# Nanobody design against an organic solvent tolerance-like N-terminal domain-containing protein

Target, organic solvent tolerance-like N-terminal domain-containing protein: MWWRRSELLSICLLALLVSGIPRSSHADVFKFSGDQVNTTLAKGKERTILRGNAVIQSDNTRITAKEIEIYGKEFQFARCSGEVTAWESEKKILITCETLTYDRVEKVIVASGNAYMEDRKNEMIVRGERLENRDKEDLTIIQIGVRILKKDLSARAEYVRYKRDTDILELSGLPQVFWKKDQYRAARIIMNLKTDEITLAGDVEGSIVSKPEKKTDGD

Starting nanobody binder, numbered sequentially: QVQLQESGGGLVQAGGSLRLSCAKSGRGSGIIIMGWFRQAPGKEREFVAAISRGGLFINYADSVKGRFTILRDKGMNTAYLQMNSLEPEDTAVYYCAATRDLEFSEGTPDFWGQGTQVTVSS

This is the structural model for those sequences.
């Protein structure tokens, strides 16, 4: 009976253990699915189009859309359209938009059309017309009609660079910030969300509300 | 255009529970926040709860905090309102609402459902 041999394998510590059935410890599985799948296998023109409930998964990134086209060497590239959602599970970043391109090797997402991000690390929501997330650099660039919301922070700008590893927000393009009841305007505003430090440069205007407990309003 | 469909309303005894659902259909691109308002007879429509697209921000009216829970499914097309410890004062028509803006409770949401009746008997 086959099972008697498996008991022997159990005993082998090493378990054969472990080795009884080899396991790839670094297998990166790229998965995809959809209601309809059309594949072109012509050399140099390999692509697959997923239509209807389209899904791709690579490492910690899952993307869903109405339509996804995957192409390039080992399906490195994806172009997604229609109610696009991207979730990066390790860094807990949600991105949604109308169209999205994804490079799963360089780990770059470019989202366009009502681009929206939820960043759970800093408990922050960001929207704009275009959002580029470069995962290897912990860098997010948001452009055109940018709005930012988090506790005690509301901001507008035309261009934002966000470094998640250092918690730095750089705002430019007529930035306007309301943070902890204070209002700031400048040509450029840099905020450290971890240390509460703010740096203002160019045509600086600010309004600061005093917080001394002994202050008497209106008296 | 976005269409919102509520379900789950009905009659329940005080202290009971009820779960409302709101399904979003149509071109829902750009919807950031979904939530509920309610309107009791003879009163103005009032904010109840709201949830952001991924669930990062959740807000409640003071009158329902601790009793109501708003949830959203993974597909982001359905929002739920779990209503526990219901009181007769919760009797109202509950409206699902959605917006493409970052403001919900103090603004006027862009889209509205037709409403579902919740009646809490003593």
């Amino acid at each position: 009976m086959w099972w008697r041999r498996s008991e022997l394998l159990s005993i082998c510590l090493l378990a054969l253990l472990v080795s009884g059935i080899p396991r790839s410890s670094h297998a990166d599985v790229f998965k995809f699915s959809g209601d309809q799948v059309n594949t072109t296998l012509a050399k140099g023109k390999e692509r697959t189009i997923l239509r209807g409930n389209a899904v791709i998964q690579s490492d910690n990134t899952r993307i869903t859309a109405k339509e996804i086209e995957i192409y390039g060497k080992e399906f490195q590239f994806a172009r997604c359209s229609g109610e696009v959602t991207a979730w990066e599970s390790e860094k807990k970043i949600l991105i949604t938009c109308e169209t999205l391109t994804y490079d799963r090797v360089e780990k770059v997402i470019v989202a366009s059309g009502n681009a929206y991000m939820e960043d759970r690390k800093n408990e922050m929501i960001v929207r704009g017309e275009r959002l580029e997330n470069r995962d290897k650099e912990d860098l997010t660039i948001i452009q055109i009609g940018v709005r930012i919301l988090k506790k005690d922070l509301s901001a507008r700008a035309e261009y934002v660079r966000y470094k998640r590893d250092t918690d730095i927000l750089e705002l430019s393009g007529l930035p306007q910030v309301f943070w902890k009841k204070d209002q700031y305007r400048a040509a450029r505003i840099i905020m450290n969300l971890k240390t509460d430090e703010i740096t203002l440069a160019g045509d600086v205007e600010g309004s600061i509300v005093s917080k001394p407990e002994k202050k008497t309003d209106g008296d | 255009q976005v269409q919102l469909q509520e379900s789950g309303g009905g009659l329940v005894q005080a202290g009971g529970s009820l779960r409302l659902s709101c399904a979003k259909s149509g071109r829902g691109s750009g919807i950031i926040i979904m939530g509920w308002f309610r309107q009791a007879p003879g009163k103005e429509r009032e904010f109840v709860a709201a949830i952001s697209r991924g669930g990062l921000f959740i807000n409640y009216a003071d009158s329902v905090k601790g009793r109501f829970t708003i949830l959203r499914d993974k597909g982001m097309n359905t929002a739920y309102l779990q209503m526990n410890s219901l009181e007769p004062e919760d009797t109202a028509v509950y409206y699902c609402a959605a917006t493409r803006d970052l403001e919900f409770s103090e603004g006027t949401p862009d889209f509205w459902g037709q409403g579902t009746q919740v009646t809490v008997s003593s």

All structures and binding outcomes here were computed, not measured.

## CDR2 and the neighbouring loops

The first mutant combined I32E, S52Y, G55R and L102W. Binder I32 had rested on target Y116, S52 hydrogen-bonded to target E118, G55 grazed target E118 and R120, and L102 lay against target R147 and L149. The predicted binding outlook was strongly negative. No reliable pose emerged, possibly because the larger side chains crowded the interface, and the starting sequence remained the working design.

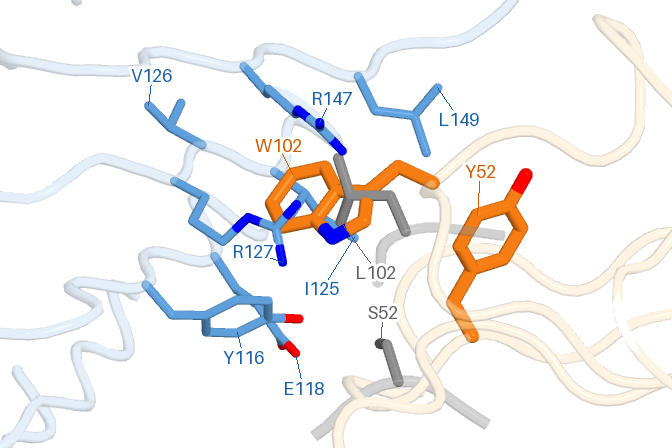
L102W and S52Y near target E118, R147 and L149, with old side chains gray, new ones orange and target residues blue. In every panel, a dashed line is a polar contact in that particular model; the discussion ignores those that don't recur across predictions.

The next changes were G30K, R53I, L56Y and D101Q. Binder G30 had brushed target N114, R53 contacted target T96, Y116 and E118, L56 covered target E118, R120, E123 and M124, and D101 formed a salt bridge with target R147. Given these changes, the binder was predicted to bind better, and it became the working design. In a shifted pose, Y56 lay against target K92 and E118 through R120, while K30, I53 and Q101 made only glancing contacts. Binder G55 gained a backbone hydrogen bond to target E118. That bond and the aromatic packing may have outweighed the lost salt bridge.

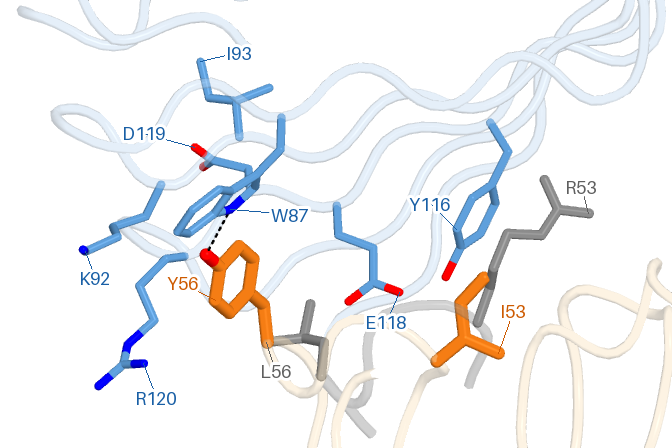
L56Y and R53I near target K92, Y116, E118 and R120.

I53V, G55A, Y56N and F57I all fell in CDR2. Binder I53 had grazed target Y116 and E118, G55 and Y56 made backbone hydrogen bonds to target E118, and F57 sat on target I125, L149 and K150. With these changes, affinity was expected to decrease. The binder moved, bringing A55 and I57 onto target E123 and I125 and leaving N56 little to touch. Its hydrogen bonds to target E118 were lost, a plausible cause.

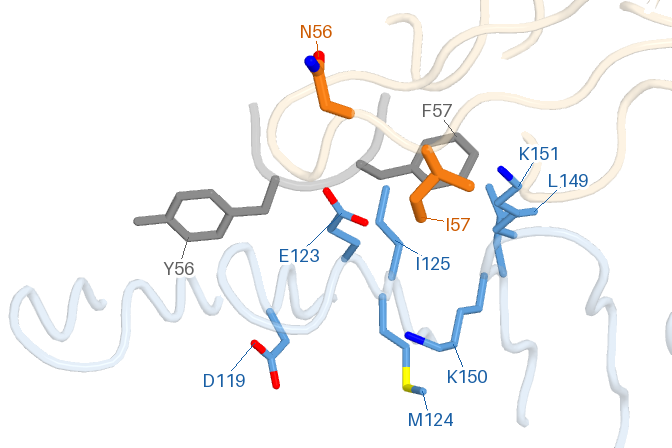
F57I and Y56N near target E123, I125 and L149.

Y56W and F57Y exchanged aromatic rings. Binder Y56 had lain along target K92 and E118 through R120, and F57 on target I125, L149 and K150. The modelled binding outlook was positive, and this mutant became the working design. W56 rested on target E118 and R120 with its backbone bond intact, and Y57 kept the phenylalanine's partners. Binder I53 gained target L94, while I32 and L102 gained target R127. The larger rings may have seated the surrounding loops better, though neither was tested alone.

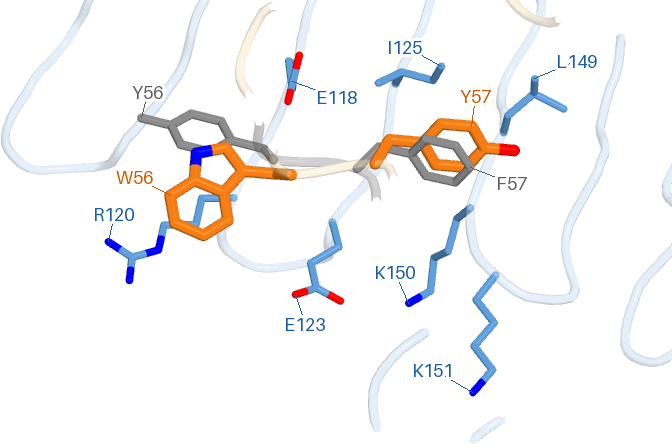
Y56W and F57Y near target E118, R120, I125 and L149.

S52T and Y57F altered the serine bonded to target E118 and the tyrosine on target I125, L149 and K150. Given this pair, the binder was predicted to bind worse. T52 kept the hydrogen bond, but the pose moved, F57 slid toward target E118 and E123, and binder G55 lost its backbone bond. Either the added methyl or the missing hydroxyl could have unsettled the loop.

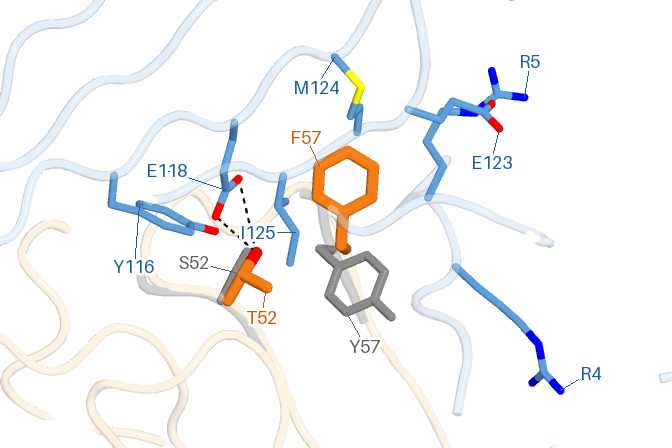
Y57F and S52T near target E118, E123 and I125, with the old binder laid onto the new pose.

## CDR3 beside target R127 and R147

L102R and E103N came next. Binder L102 had nestled among target Y116, I125, R127, R147 and L149, while E103 paired with target R147 and touched target L149. With both changes, predicted affinity fell sharply. R102 only skimmed target R127, and N103 kept target L149 but no salt bridge. Lost packing and added positive charge beside the target's arginines probably both hurt.

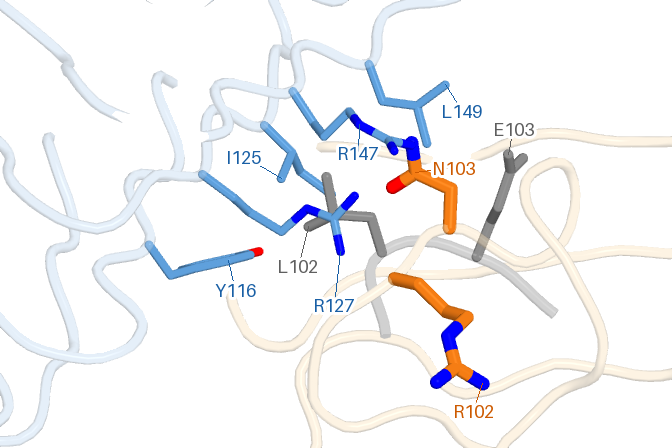
L102R and E103N near target R127, R147 and L149.

Q101E and E103I moved an acid along CDR3. Binder Q101 had grazed target R127, and E103 had paired with target R147. The computed binding outlook was negative. E101 and I103 made only faint contacts, and binder E106 also lost its salt bridge to target R147. The placement of the charge apparently mattered, since net charge was unchanged.

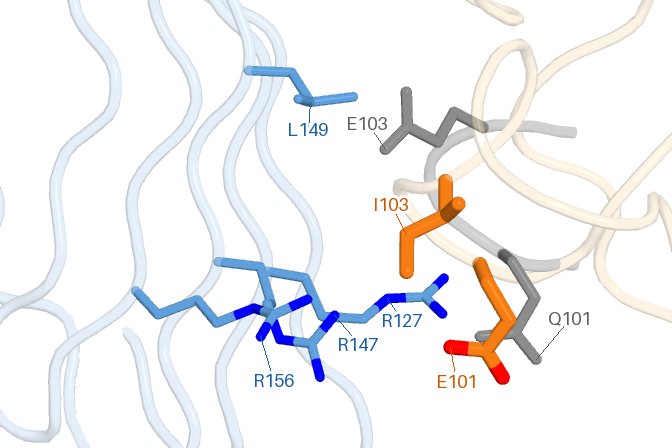
E103I and Q101E near target R127, R147 and R156.

## The CDR2 turn around target E118

Another mutant carried S52N, I53L, G55Q and Y57I. Binder S52 and G55 had bonded to target E118, I53 touched target L94 and Y116, and Y57 covered target I125, L149 and K150. So changed, the binder was expected to bind far worse. It could not be placed reliably, so no contacts explained the loss, though the turn may need glycine's small size or flexibility at 55.

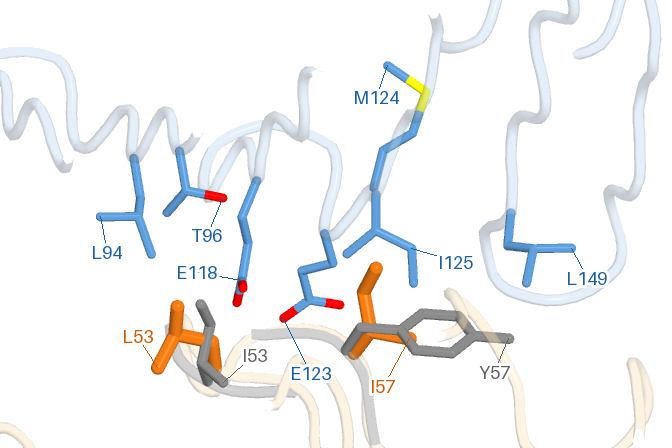
Y57I and I53L near target L94, I125 and L149, with the mutant laid onto the earlier pose.

G28Y, G54W, R100S and E106T spanned all three loops. Binder G28 had brushed target E83, G54 and R100 made backbone bonds to target E118 and R127 respectively, and E106 bridged target R147 and R156. With these changes, modelled affinity dropped steeply. W54 and S100 kept their backbone bonds, and W54 reached target T85 and L94, but Y28 and T106 found no lasting partner. The pose shifted and binder I53 lost its packing. Crowding by the tryptophan may have compounded the missing salt bridges.

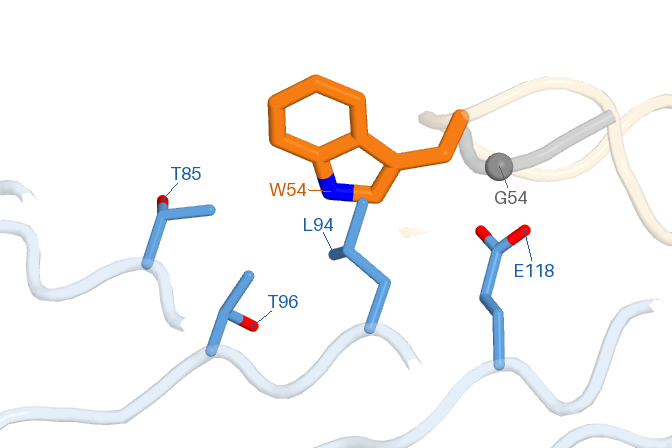
G54W near target T85, L94 and E118.

I32F, S52R, Y57L and L102G followed. Binder I32 had touched target Y116 and R127, S52 bonded to target E118, and Y57 and L102 shared target I125 and L149. The predicted binding outlook was strongly negative. In an altered pose, F32 kept target Y116, R52 met target E118 without the hydrogen bond, L57 moved off target L149, and G102 scarcely reached the target. Removing leucine likely left a gap, while arginine may have displaced CDR2, where G55 and W56 lost their backbone bonds.

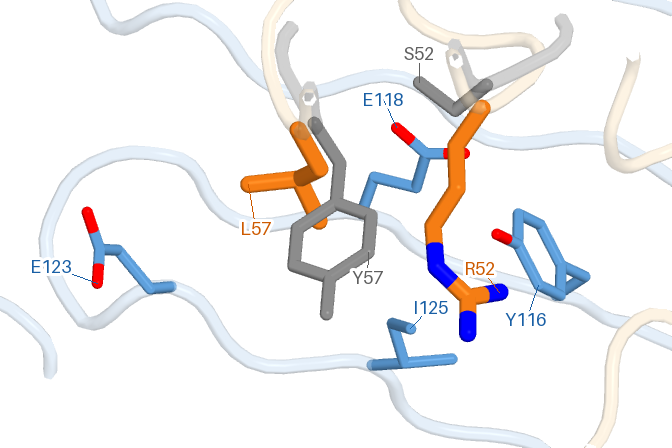
Y57L and S52R near target E118, E123 and I125, with the old binder laid onto the new pose.

I53Y and Y57I replaced the isoleucine on target L94 and Y116 and the tyrosine on target I125, L149 and K150. Given this swap, the binder was predicted to bind worse. Y53 traded target Y116 for T96, and I57 traded target L149 and K150 for E118 and E123. Both had moved toward more polar partners, which perhaps buried less hydrophobic surface.

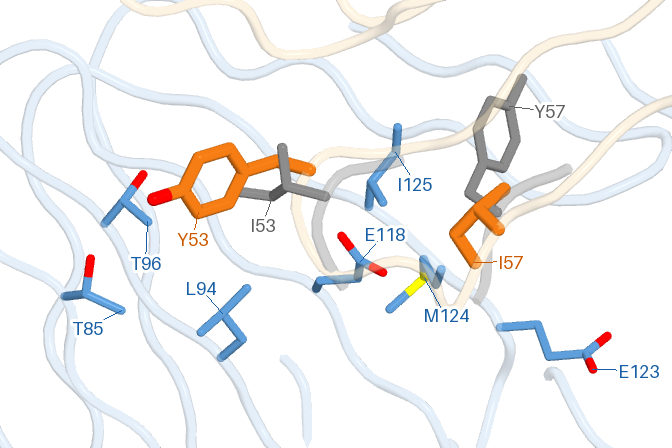
Y57I and I53Y near target L94, T96, E123 and I125.

## The strand face around target Y116, I125 and L149

I32Q, G55A, L102Y and E106T were made together. Binder I32 and L102 had shared target Y116 and R127, G55 bonded to target E118, and E106 paired with target R147 and R156. With these changes, affinity was expected to decrease greatly. No dependable pose was found, perhaps because packing and charge pairing were disturbed at once.

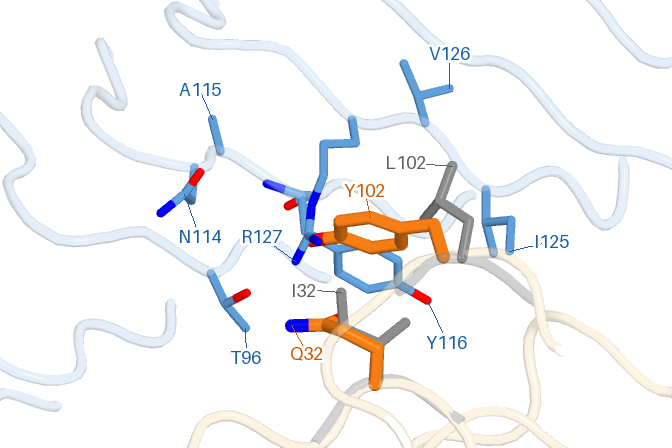
L102Y and I32Q near target Y116, I125 and R127, with the mutant laid onto the earlier pose.

S52N and L102S changed the serine bonded to target E118 and the leucine amid target Y116, I125 and L149. The computed binding outlook was strongly negative. The pose was uncertain, but serine was probably too small and polar to replace leucine, and asparagine may have fitted poorly at 52.

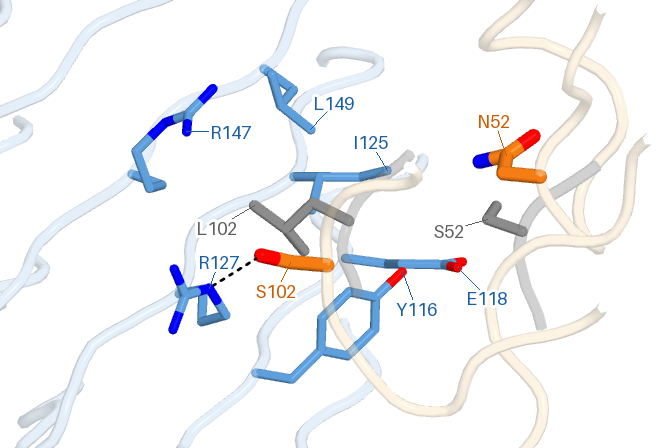
L102S and S52N near target Y116, E118, I125 and L149.

S52K and G55H replaced small binder residues that had both hydrogen-bonded to target E118. Given these, the binder was predicted to bind far worse. No convincing complex formed. Lysine can pair with glutamate, but this turn seemingly lacked room for the added bulk.

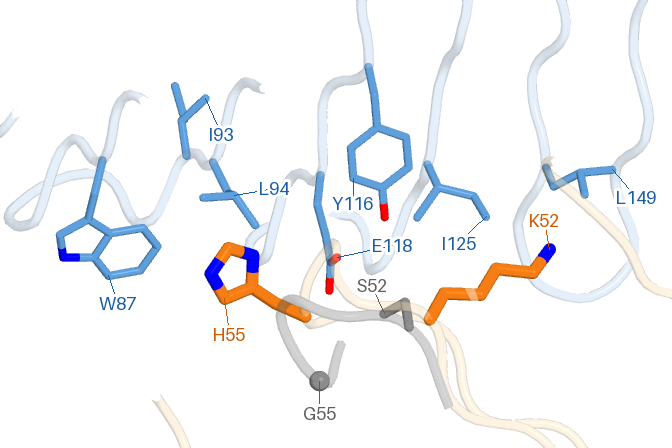
S52K and G55H near target L94, Y116 and E118, with the mutant laid onto the earlier pose.

I32Q and L102R altered the aliphatic residues resting on target Y116 and R127. With this pair, modelled affinity fell sharply. The binder's position was unresolved. Both mutants containing R102 had now fared badly, consistent with repulsion from target R127 and R147.

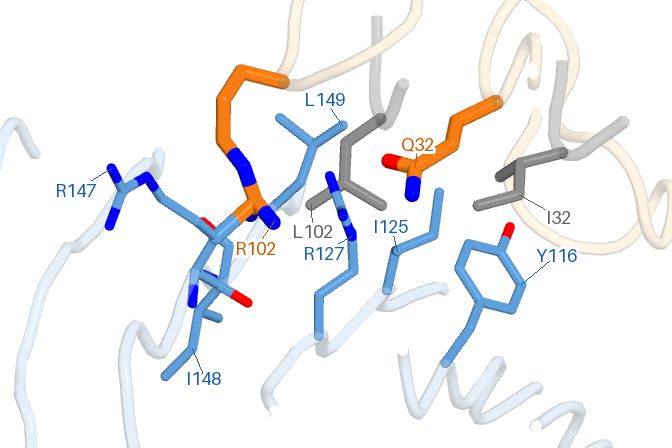
L102R and I32Q near target Y116, R127 and R147.

K30G, W56L and Y57F restored starting residues, alongside E106L. Binder K30 had bonded to the backbone of target C97, W56 lay on target E118 and R120, Y57 on target I125, L149 and K150, and E106 bridged target R147 and R156. The predicted binding outlook was strongly negative. L56 and F57 still packed, now reaching target E123, but G30 and L106 held no stable contact. The lost polar interactions may explain part of the decline.

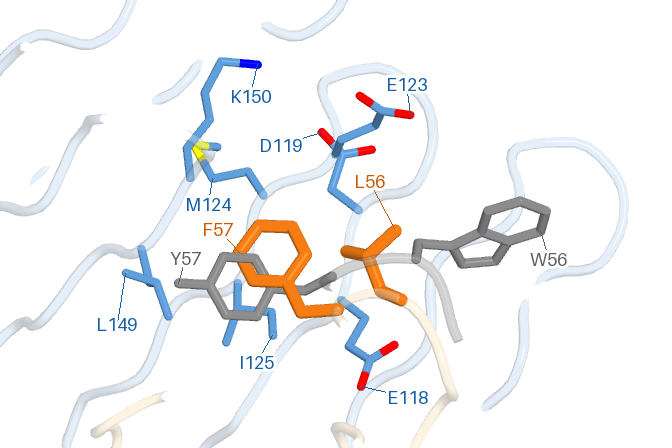
W56L and Y57F near target E118, E123, I125 and L149.

G55V and Y57R changed the glycine bonded to target E118 and the ring on target I125, L149 and K150. Given both, the binder was expected to bind far worse. There was no trustworthy pose to inspect. Valine may have strained the turn, and arginine would have brought charge to a largely hydrophobic patch beside target K150.

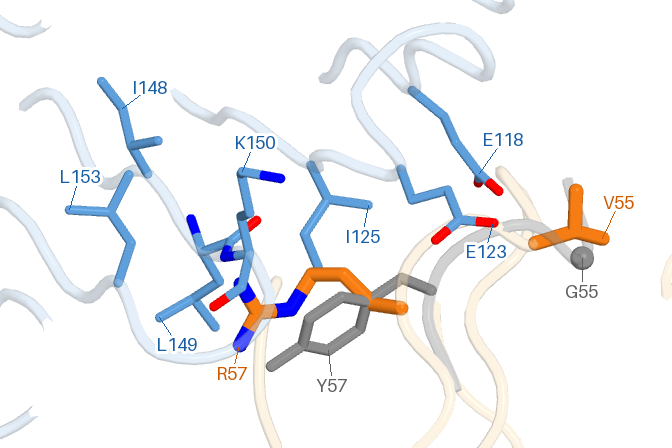
Y57R and G55V near target E118, I125, L149 and K150, with the mutant laid onto the earlier pose.

## The whole interface

The best design carried G30K, R53I, L56W, F57Y and D101Q. Its interface was modelled with confidence, and it was predicted to bind far better than the start.

Final sequence: QVQLQESGGGLVQAGGSLRLSCAKSGRGSKIIIMGWFRQAPGKEREFVAAISIGGWYINYADSVKGRFTILRDKGMNTAYLQMNSLEPEDTAVYYCAATRQLEFSEGTPDFWGQGTQVTVSS

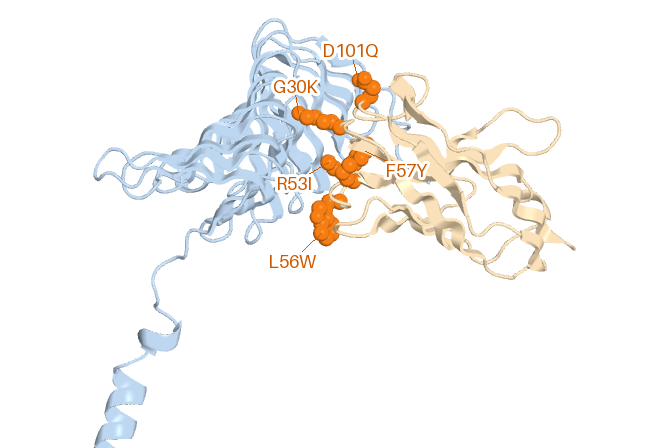
The final complex, with the target pale blue, the binder pale orange and side chains that differ from the start as orange spheres.

No change was tested alone, so preferences at single positions are inferences. The predictions favored small residues at binder S52, G54 and G55, forming a turn that hydrogen-bonded to target E118. Beside it they favored aromatic rings, with W56 on target E118 and R120 and Y57 on target I125, L149 and K150. Aliphatic I32, I53 and L102 suited the surface around target Y116. Acidic E103 and E106 matched target R147, with E106 also reaching target R156, and K30 added a bond to the backbone of target C97.

The predictions disfavored mutants that enlarged the small turn residues, removed the ring at binder position 57 or gave up the acids at 103 and 106. Every mutant that replaced binder L102, whether with a smaller, aromatic or positively charged residue, was predicted to bind far worse.